# Tuning a minibinder against a STAS domain protein

The target, a STAS domain-containing protein from Thalassotalea euphylliae: MFKAHCDYEISISDSIMYTTMRGVWNVEGVQQYFEDIKLKAEFVRHQPWVRIADTLEFEGGAMELMDALKEIQAWSLSNNCRYLFLVAPKPMNKTILDMHQATYENMKYVYSMEEAVSQAKAILKEK

The starting minibinder, 88 residues long: GLKEIADMIDEVEDLVKEAEKEVYSPNAKRVIKHTTDRMDDLLFAVEDALRNAPPSDAEELQKLIEKVNALLKRFVPLVNEYHYQITQ

Backbone model:
């Protein structure tokens, strides 16, 4: 078992979970992130919520990382998450996600935090 | 324009060839990071051309995109291998 390799922050405001991801990750790092997301989601998961992940400084990881990241969103959708916004992914990472067919229901790339927040609020207002 | 994209494709192809030789060498960090940066620049340029190119450029742009996709199929596995190496 390898040591977790990851750099992230998680905060919650108004039923929106904000995460920031940085650097190169391994699967153990994604598992640590997932456990922390589950813990933090306890504050929002009993009502509709949205996740906004700032990926501007995220540099990726090995291919198996993508399946682990997809599992986080699958869990989130089963726990009242309505949408995932990925903010400002680097083009190579967007390409890797698309080639792996890791695009999943209720996920979207956006190019600014302002756009992500505006759309998240609209989704939450409808519910 | 399209000439700039074609020139960038030639540059990135040379960098991908270098990365194929160097992914397991002491130079891997430099080569993979530099090639990724230049590939990102190329992908931004292609996205801009898709938004802004006139219909008369569509056939040439499609041929350039096919070349970019071929380079990605060669390079993405090298990036994945390098990322695996540095996160052990």
């Amino acid at each position: 078992m390898f040591k977790a390799h990851c750099d992230y922050e998680i905060s919650i405001s108004d039923s929106i979970m904000y995460t920031t991801m940085r650097g190169v990750w391994n699967v153990e790092g994604v598992q640590q992130y997932f456990e922390d997301i589950k813990l933090k989601a306890e504050f929002v998961r009993h009502q509709p919520w949205v996740r906004i992940a700032d990926t501007l400084e995220f540099e990726g990881g090995a291919m198996e990382l993508m399946d682990a990241l997809k599992e986080i969103q699958a869990w989130s959708l089963s726990n009242n998450c309505r949408y995932l916004f990925l903010v400002a992914p680097k083009p190579m990472n967007k390409t890797i996600l698309d080639m792996h067919q890791a695009t999943y229901e209720n996920m979207k790339y956006v190019y600014s935090m302002e756009e992500a927040v505006s759309q998240a609020k609209a989704i939450l207002k409808e519910k | 324009g399209l000439k700039e994209i074609a020139d960038m494709i030639d540059e990135v192809e040379d960098l991908v060839k270098e990365a194929e030789k160097e992914v397991y060498s002491p130079n891997a960090k430099r080569v993979i990071k530099h090639t990724t940066d230049r590939m990102d620049d190329l992908l931004f340029a292609v996205e801009d051309a898709l938004r802004n190119a006139p219909p008369s450029d569509a056939e040439e742009l499609q041929k350039l995109i096919e070349k970019v996709n071929a380079l990605l199929k060669r390079f993405v596995p090298l990036v994945n291998e390098y990322h695996y190496q540095i996160t052990q």

The binder meets the site with two helices. Helix 2 rests against target P91 and M92. Helix 3 runs past target M92, I96 and M63 to the loops around G61 and V24. Every structure and effect on binding here is a computer prediction, not a measurement.

1. What do L43M, L72N and H83T do? Binder L43 rests on target P91 and M92, L72 grazes target M92 and T95, and H83 lies on target V24, G60 and G61, hydrogen-bonding to the G61 backbone. Predicted binding is greatly reduced. No reliable pose emerges, so contacts cannot explain the loss.

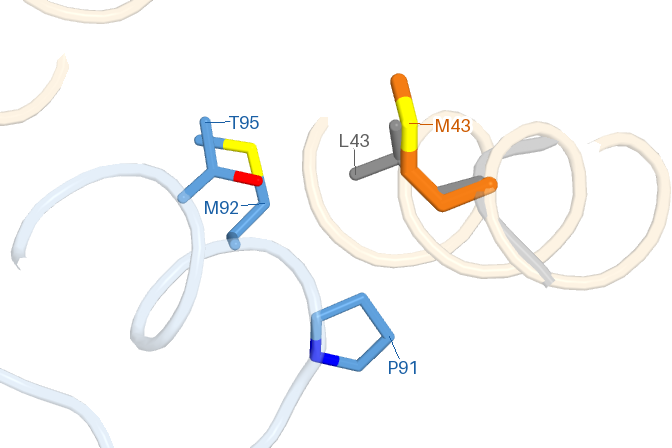
L43M overlaid on the earlier pose near target P91, M92 and T95, with the old side chain gray, the new one orange and target residues blue. Throughout, dashed lines are the polar contacts of just the one model drawn; the text counts only contacts that most of the models share.

2. How about N80F with H83R? Binder N80 touches only target M63, while H83 sits on the target's G60–G61 loop. The modelled interface improves greatly, and both replacements carry forward. F80 spans target A62, M63 and I96. R83 keeps histidine's contacts and adds hydrogen bonds to target N93 and the E59 backbone. More buried nonpolar surface, the added bonds, or both could be responsible.

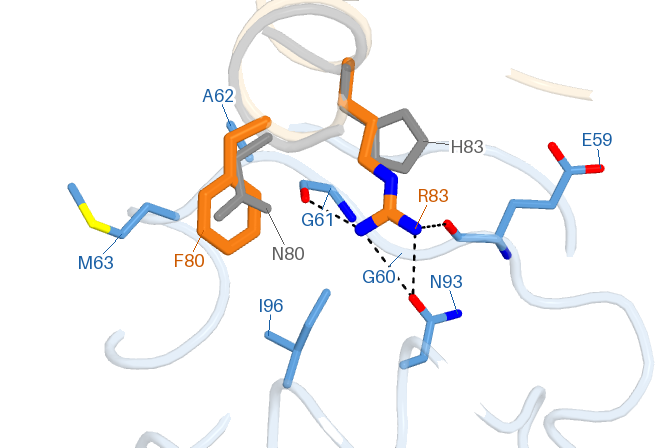
H83R and N80F with target E59, G61, A62, M63, N93 and I96.

3. What happens with K33R and R83Q? Binder K33 forms a salt bridge with target E59, in the loop that R83 holds. This mutant is expected to be a much weaker binder than the best design so far. The bridge and backbone bonds survive, but Q83 loses target G60 and N93, and binder T87 loses target W25. Glutamine may cover the loop too sparsely.

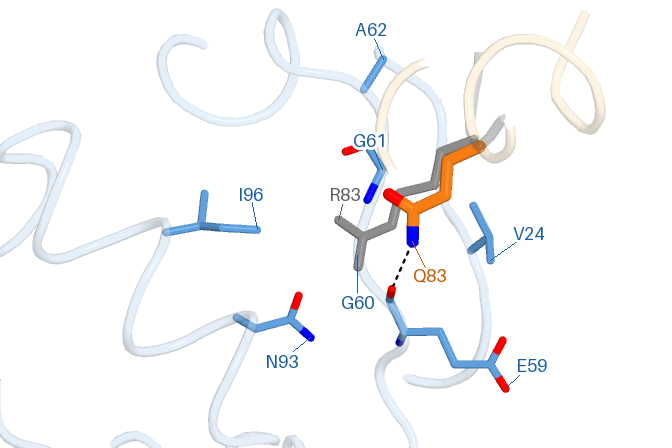
R83Q with target V24, E59, G60, G61 and N93.

4. How do L43I and V79E fare? Both original residues touch target M92, and L43 also meets target P91. The pair is expected to hurt badly. The binder cannot be placed with confidence, though a charge beside nonpolar methionine is a plausible cost, as is isoleucine's different branching.

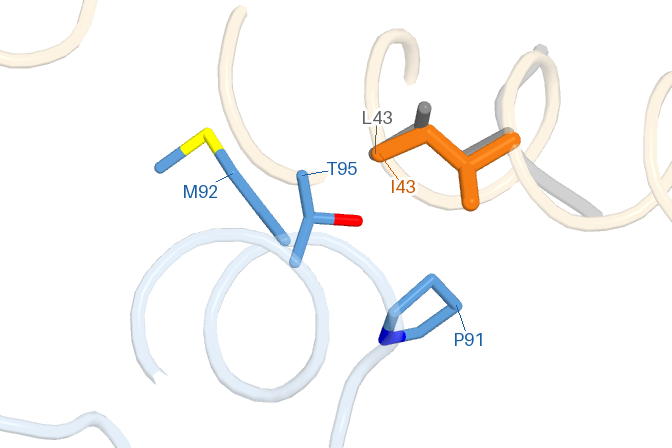
L43I overlaid on the earlier pose near target P91, M92 and T95.

5. What about M39H, V76I and I86L? The old side chains contact target M92, I96 and V24, respectively. Predicted binding is reduced. I76 adds target M92 and M99, and binder L72 gains M92, but binder L43 and V79 lose it. The rearranged packing, now including a polar histidine, may suit this methionine less well.

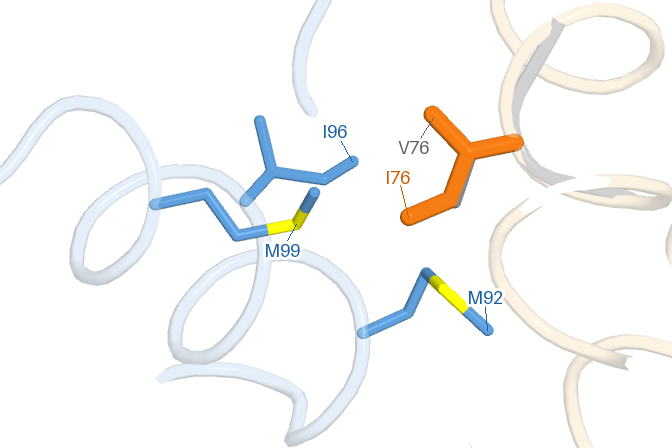
V76I with target M92, I96 and M99.

6. What follows from E60K, E81D and R83W? Binder E60 and E81 have no lasting target contact, while R83 hydrogen-bonds to target E59, G61 and N93. The modelled interface deteriorates. W83 covers the loop and reaches target I96 but makes none of those bonds, suggesting that bulk alone does not satisfy this stretch of backbone.

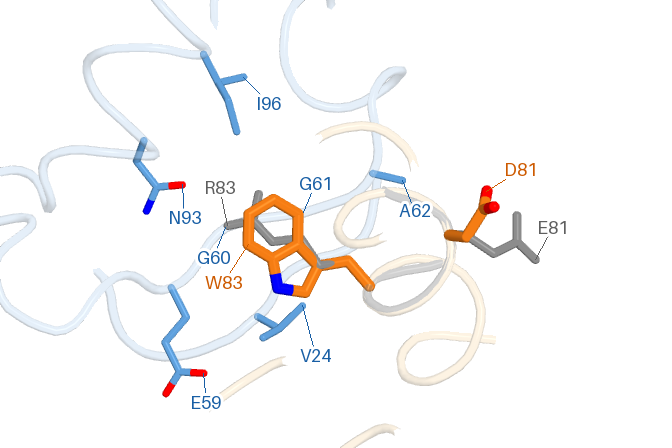
R83W and E81D with target V24, E59, G60, G61 and I96.

7. How do D40N, E47K, F80I and Y84H play out? Binder D40 touches target P91 and bonds to the M92 backbone, and E47 pairs with target K94. F80 covers target A62, M63 and I96, while Y84 skims A62. A much weaker binder is expected. N40 keeps the backbone bond, but the salt bridge disappears and I80 retains only target M63. Either the reversed charge or the smaller side chain could be costly.

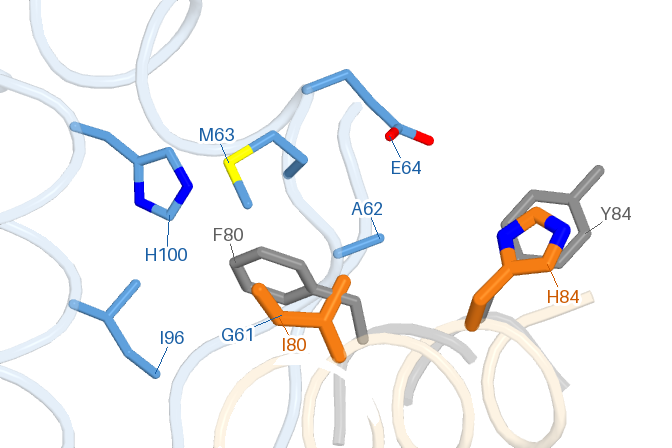
F80I and Y84H with target A62, M63, E64 and I96.

8. What comes of F44W, L72V and V79L? In the best design so far, F44 has no steady partner, L72 brushes target M92 and T95, and V79 leans on target M92. Predicted binding is improved, and all three are kept. W44 reaches target P91 and Y111, and V72 meets target M99, although binder L79 and F75 ease off M92. The broader nonpolar footprint probably outweighs that loss.

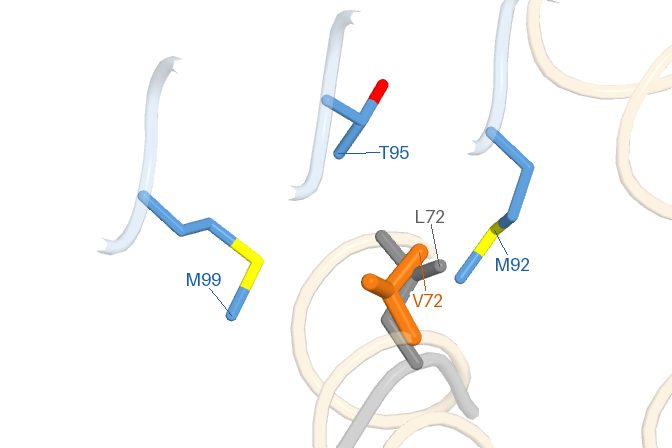
L72V with target M92, T95 and M99.

9. What do E4T, M39G, Q62E and F80W change? Binder E4 and Q62 lack steady contacts, M39 now only grazes target M92, and F80 lies across target A62, M63 and I96. The set is expected to help, and all four carry forward. W80 extends to target M66 and H100. Binder L43, E47 and N69 pick up target T95, K94 and M99, respectively. The larger ring plausibly fills its patch better, though its share is not isolated.

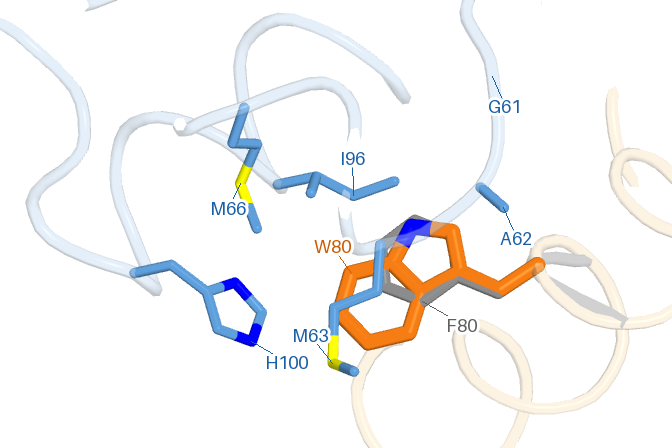
F80W with target A62, M63, M66, I96 and H100.

10. And V72S, W80I, R83F and Q88L? Binder V72 touches target M92 and M99, W80 fills the target's M63 patch, R83 holds its glycine loop, and Q88 meets target F2 and H5. Predicted binding falls sharply. With no dependable pose the cause is uncertain, but the mutant gives up both nonpolar bulk and hydrogen-bonding groups.

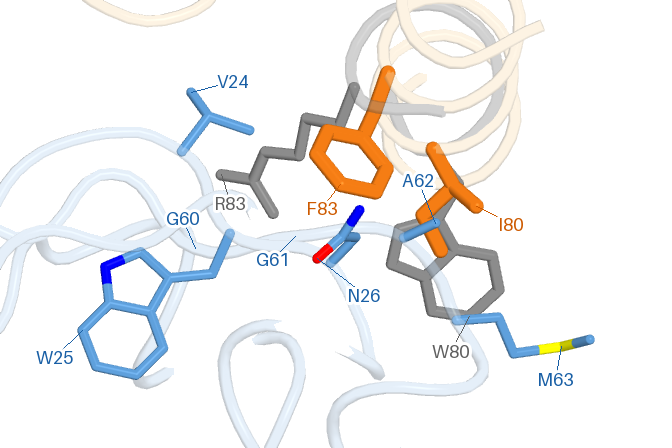
R83F and W80I overlaid on the earlier pose near target V24, G60, G61, A62 and M63.

11. What is the effect of L43V, W44Q, I86M and T87S? Binder L43 and W44 together cover target P91, M92, T95 and Y111. I86 touches target V24, and T87 touches target H5, V24, W25 and N26. The modelled interface deteriorates severely. V43 keeps only target P91, Q44 hardly reaches it, M86 disengages, and S87 makes just a backbone bond to target H5. Thinner packing at both ends of the site is the likely cause.

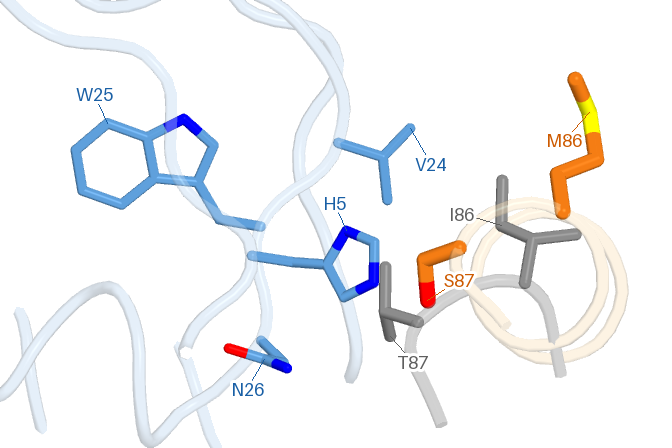
T87S and I86M with target H5, V24, W25 and N26.

12. How does the design respond to D40M and F75A? Binder D40 hydrogen-bonds to the backbone of target M92, a residue that F75 also leans on. These replacements are expected to hurt greatly. No trustworthy pose results, but methionine is a poor substitute for aspartate as a hydrogen-bond acceptor, and losing the ring may loosen the interface or the binder's own core.

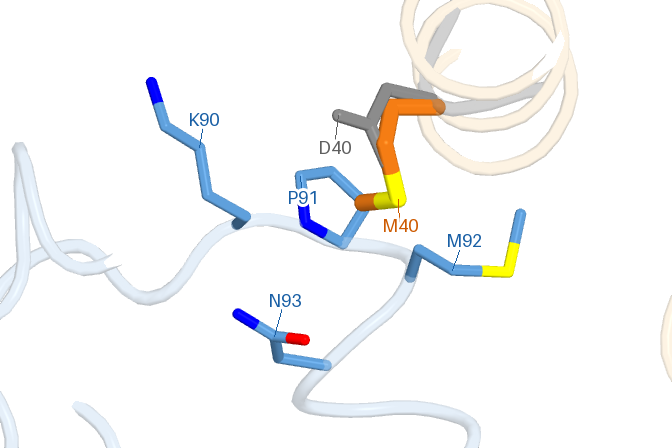
D40M overlaid on the earlier pose near target K90, P91, M92 and N93.

13. What about D40A, E47Q and R83Y? The originals make polar links to the target's M92 backbone, K94 and glycine loop, respectively. The mutant is expected to be a weaker binder. The first two links vanish, and Y83 bonds to target E59 but no longer to G61 or N93. These polar losses probably add up.

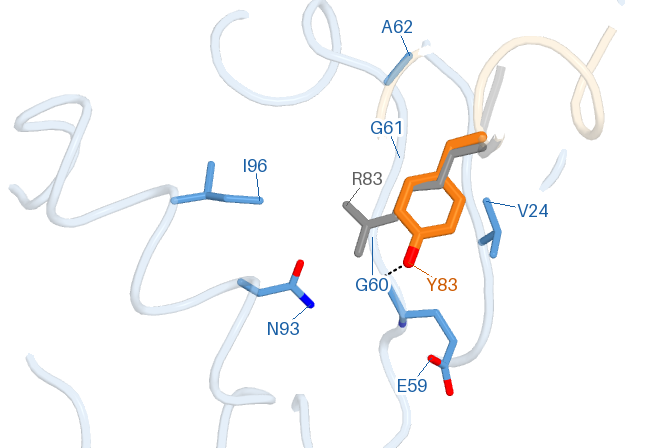
R83Y with target V24, E59, G60, G61 and N93.

14. Where do D40E, K73A and R83L lead? Binder D40 bonds to target M92, K73 lies against target M99, and R83 bridges the target's glycine loop and N93. Predicted binding is much reduced. E40 preserves its bond, but A73 scarcely reaches target M99, and L83 loses target G60 and all of arginine's hydrogen bonds. Leucine's lack of polar groups may matter, alongside the lost packing.

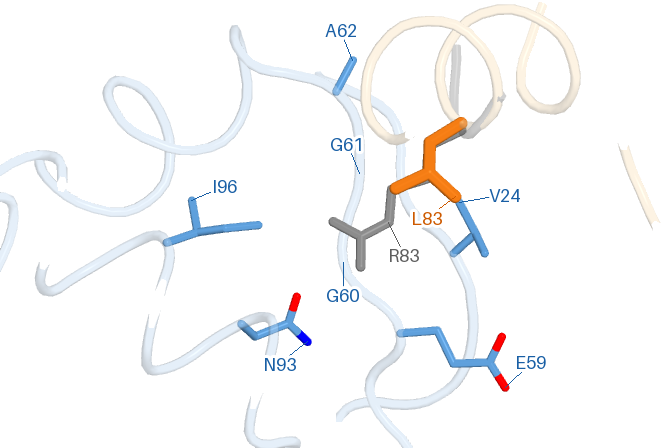
R83L with target V24, E59, G60, G61 and N93.

15. What do L43F, E47D, N69Q and Y84F bring? Binder L43 contacts target P91, M92 and T95, E47 pairs with target K94, N69 touches target M99, and Y84 skims target F2, A62 and E64. The modelled interface gets much worse. F43 keeps its partners and F84 settles on target A62, but D47 and Q69 disengage, while binder W44 and W80 lose target Y111 and M66, respectively. Aspartate may be too short for the bridge, and the bulkier F43 may shift the binder.

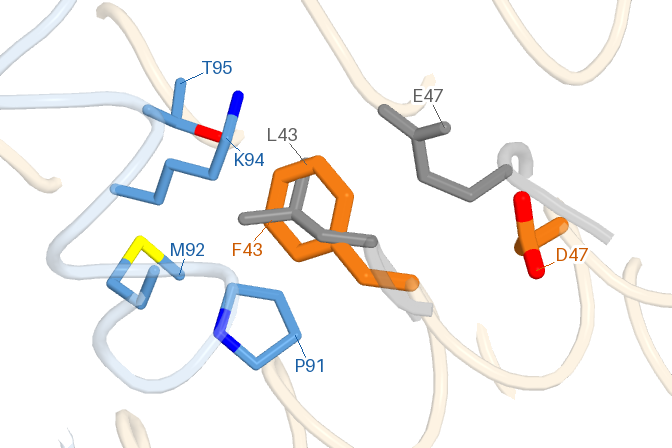
L43F and E47D with target P91, M92, K94 and T95.

16. How do W44L and R83H compare? Binder W44 touches target P91 and Y111, and R83 bonds to target E59, G61 and N93. Predicted binding is essentially unchanged, so the best design so far stays. L44 keeps target P91, and H83 still covers target V24, G60 and G61 and bonds to the G61 backbone. The links to target Y111, E59 and N93 therefore seem dispensable here.

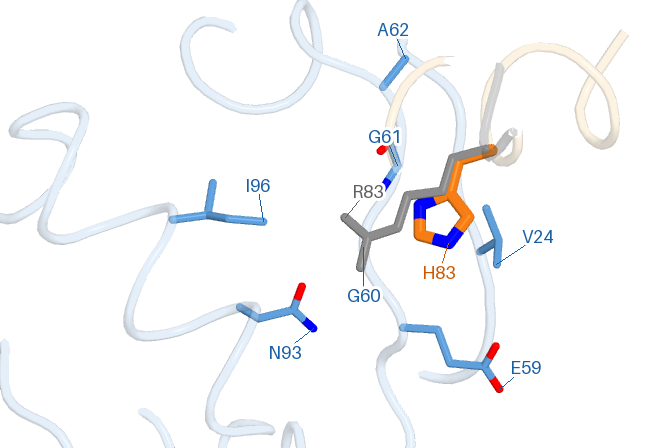
R83H with target V24, E59, G60, G61 and N93.

17. What results from W80Y, Y84D, I86M and Q88D? Binder W80 fills the target's M63 patch, Y84 brushes target E64, I86 touches target V24, and Q88 meets target F2 and H5. The combination is expected to hurt substantially. Y80 falls short of target M66 and H100, D84 sits near the negative target E64, and D88 loses the bond to target H5. Reduced packing and charge repulsion probably both contribute.

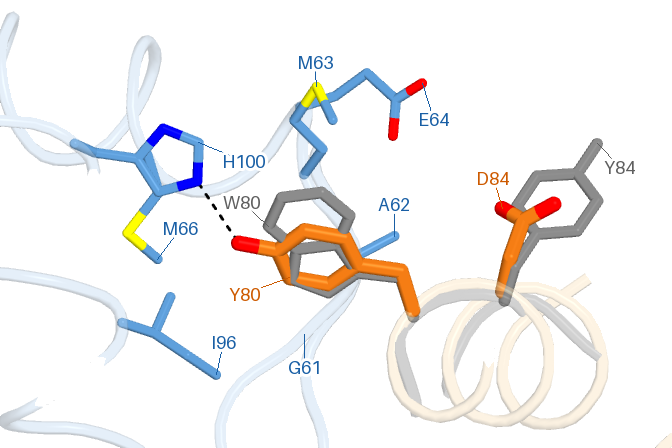
W80Y and Y84D with target A62, M63, E64, M66, I96 and H100.

The best design overall is mutant 9, which is expected to be a much stronger binder than the start. It carries E4T, M39G, F44W, Q62E, L72V, V79L, N80W and H83R.

Its sequence: GLKTIADMIDEVEDLVKEAEKEVYSPNAKRVIKHTTDRGDDLLWAVEDALRNAPPSDAEELEKLIEKVNALVKRFVPLLWEYRYQITQ

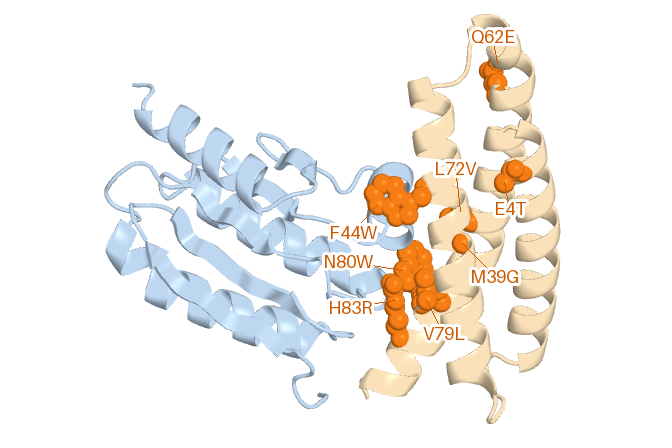
The final complex, with the target pale blue, the binder pale orange and side chains that differ from the start as orange spheres.

What does this target want? Replacements always came in groups, so each preference is an inference. On binder helix 3, the predictions favor a large aromatic at 80, with tryptophan reaching furthest across the target's M63, M66 and I96 patch. At 83 they favor arginine or histidine, the only residues seen both to cover target G60 and to hydrogen-bond to the G61 backbone. Nonpolar residues at binder 72, 75 and 76 suit target M92, I96 and M99, while binder I86 and T87 hold the target's V24 loop.

On helix 2, the predictions favor a hydrogen-bond acceptor at 40 for the target's M92 backbone, leucine at 43, a nonpolar side chain at 44 against target P91, and glutamate at 47 to reach target K94. They argue against shrinking binder position 80, swapping the nonpolar residues around target M92 for polar ones, and placing like charges beside target E64 or K94.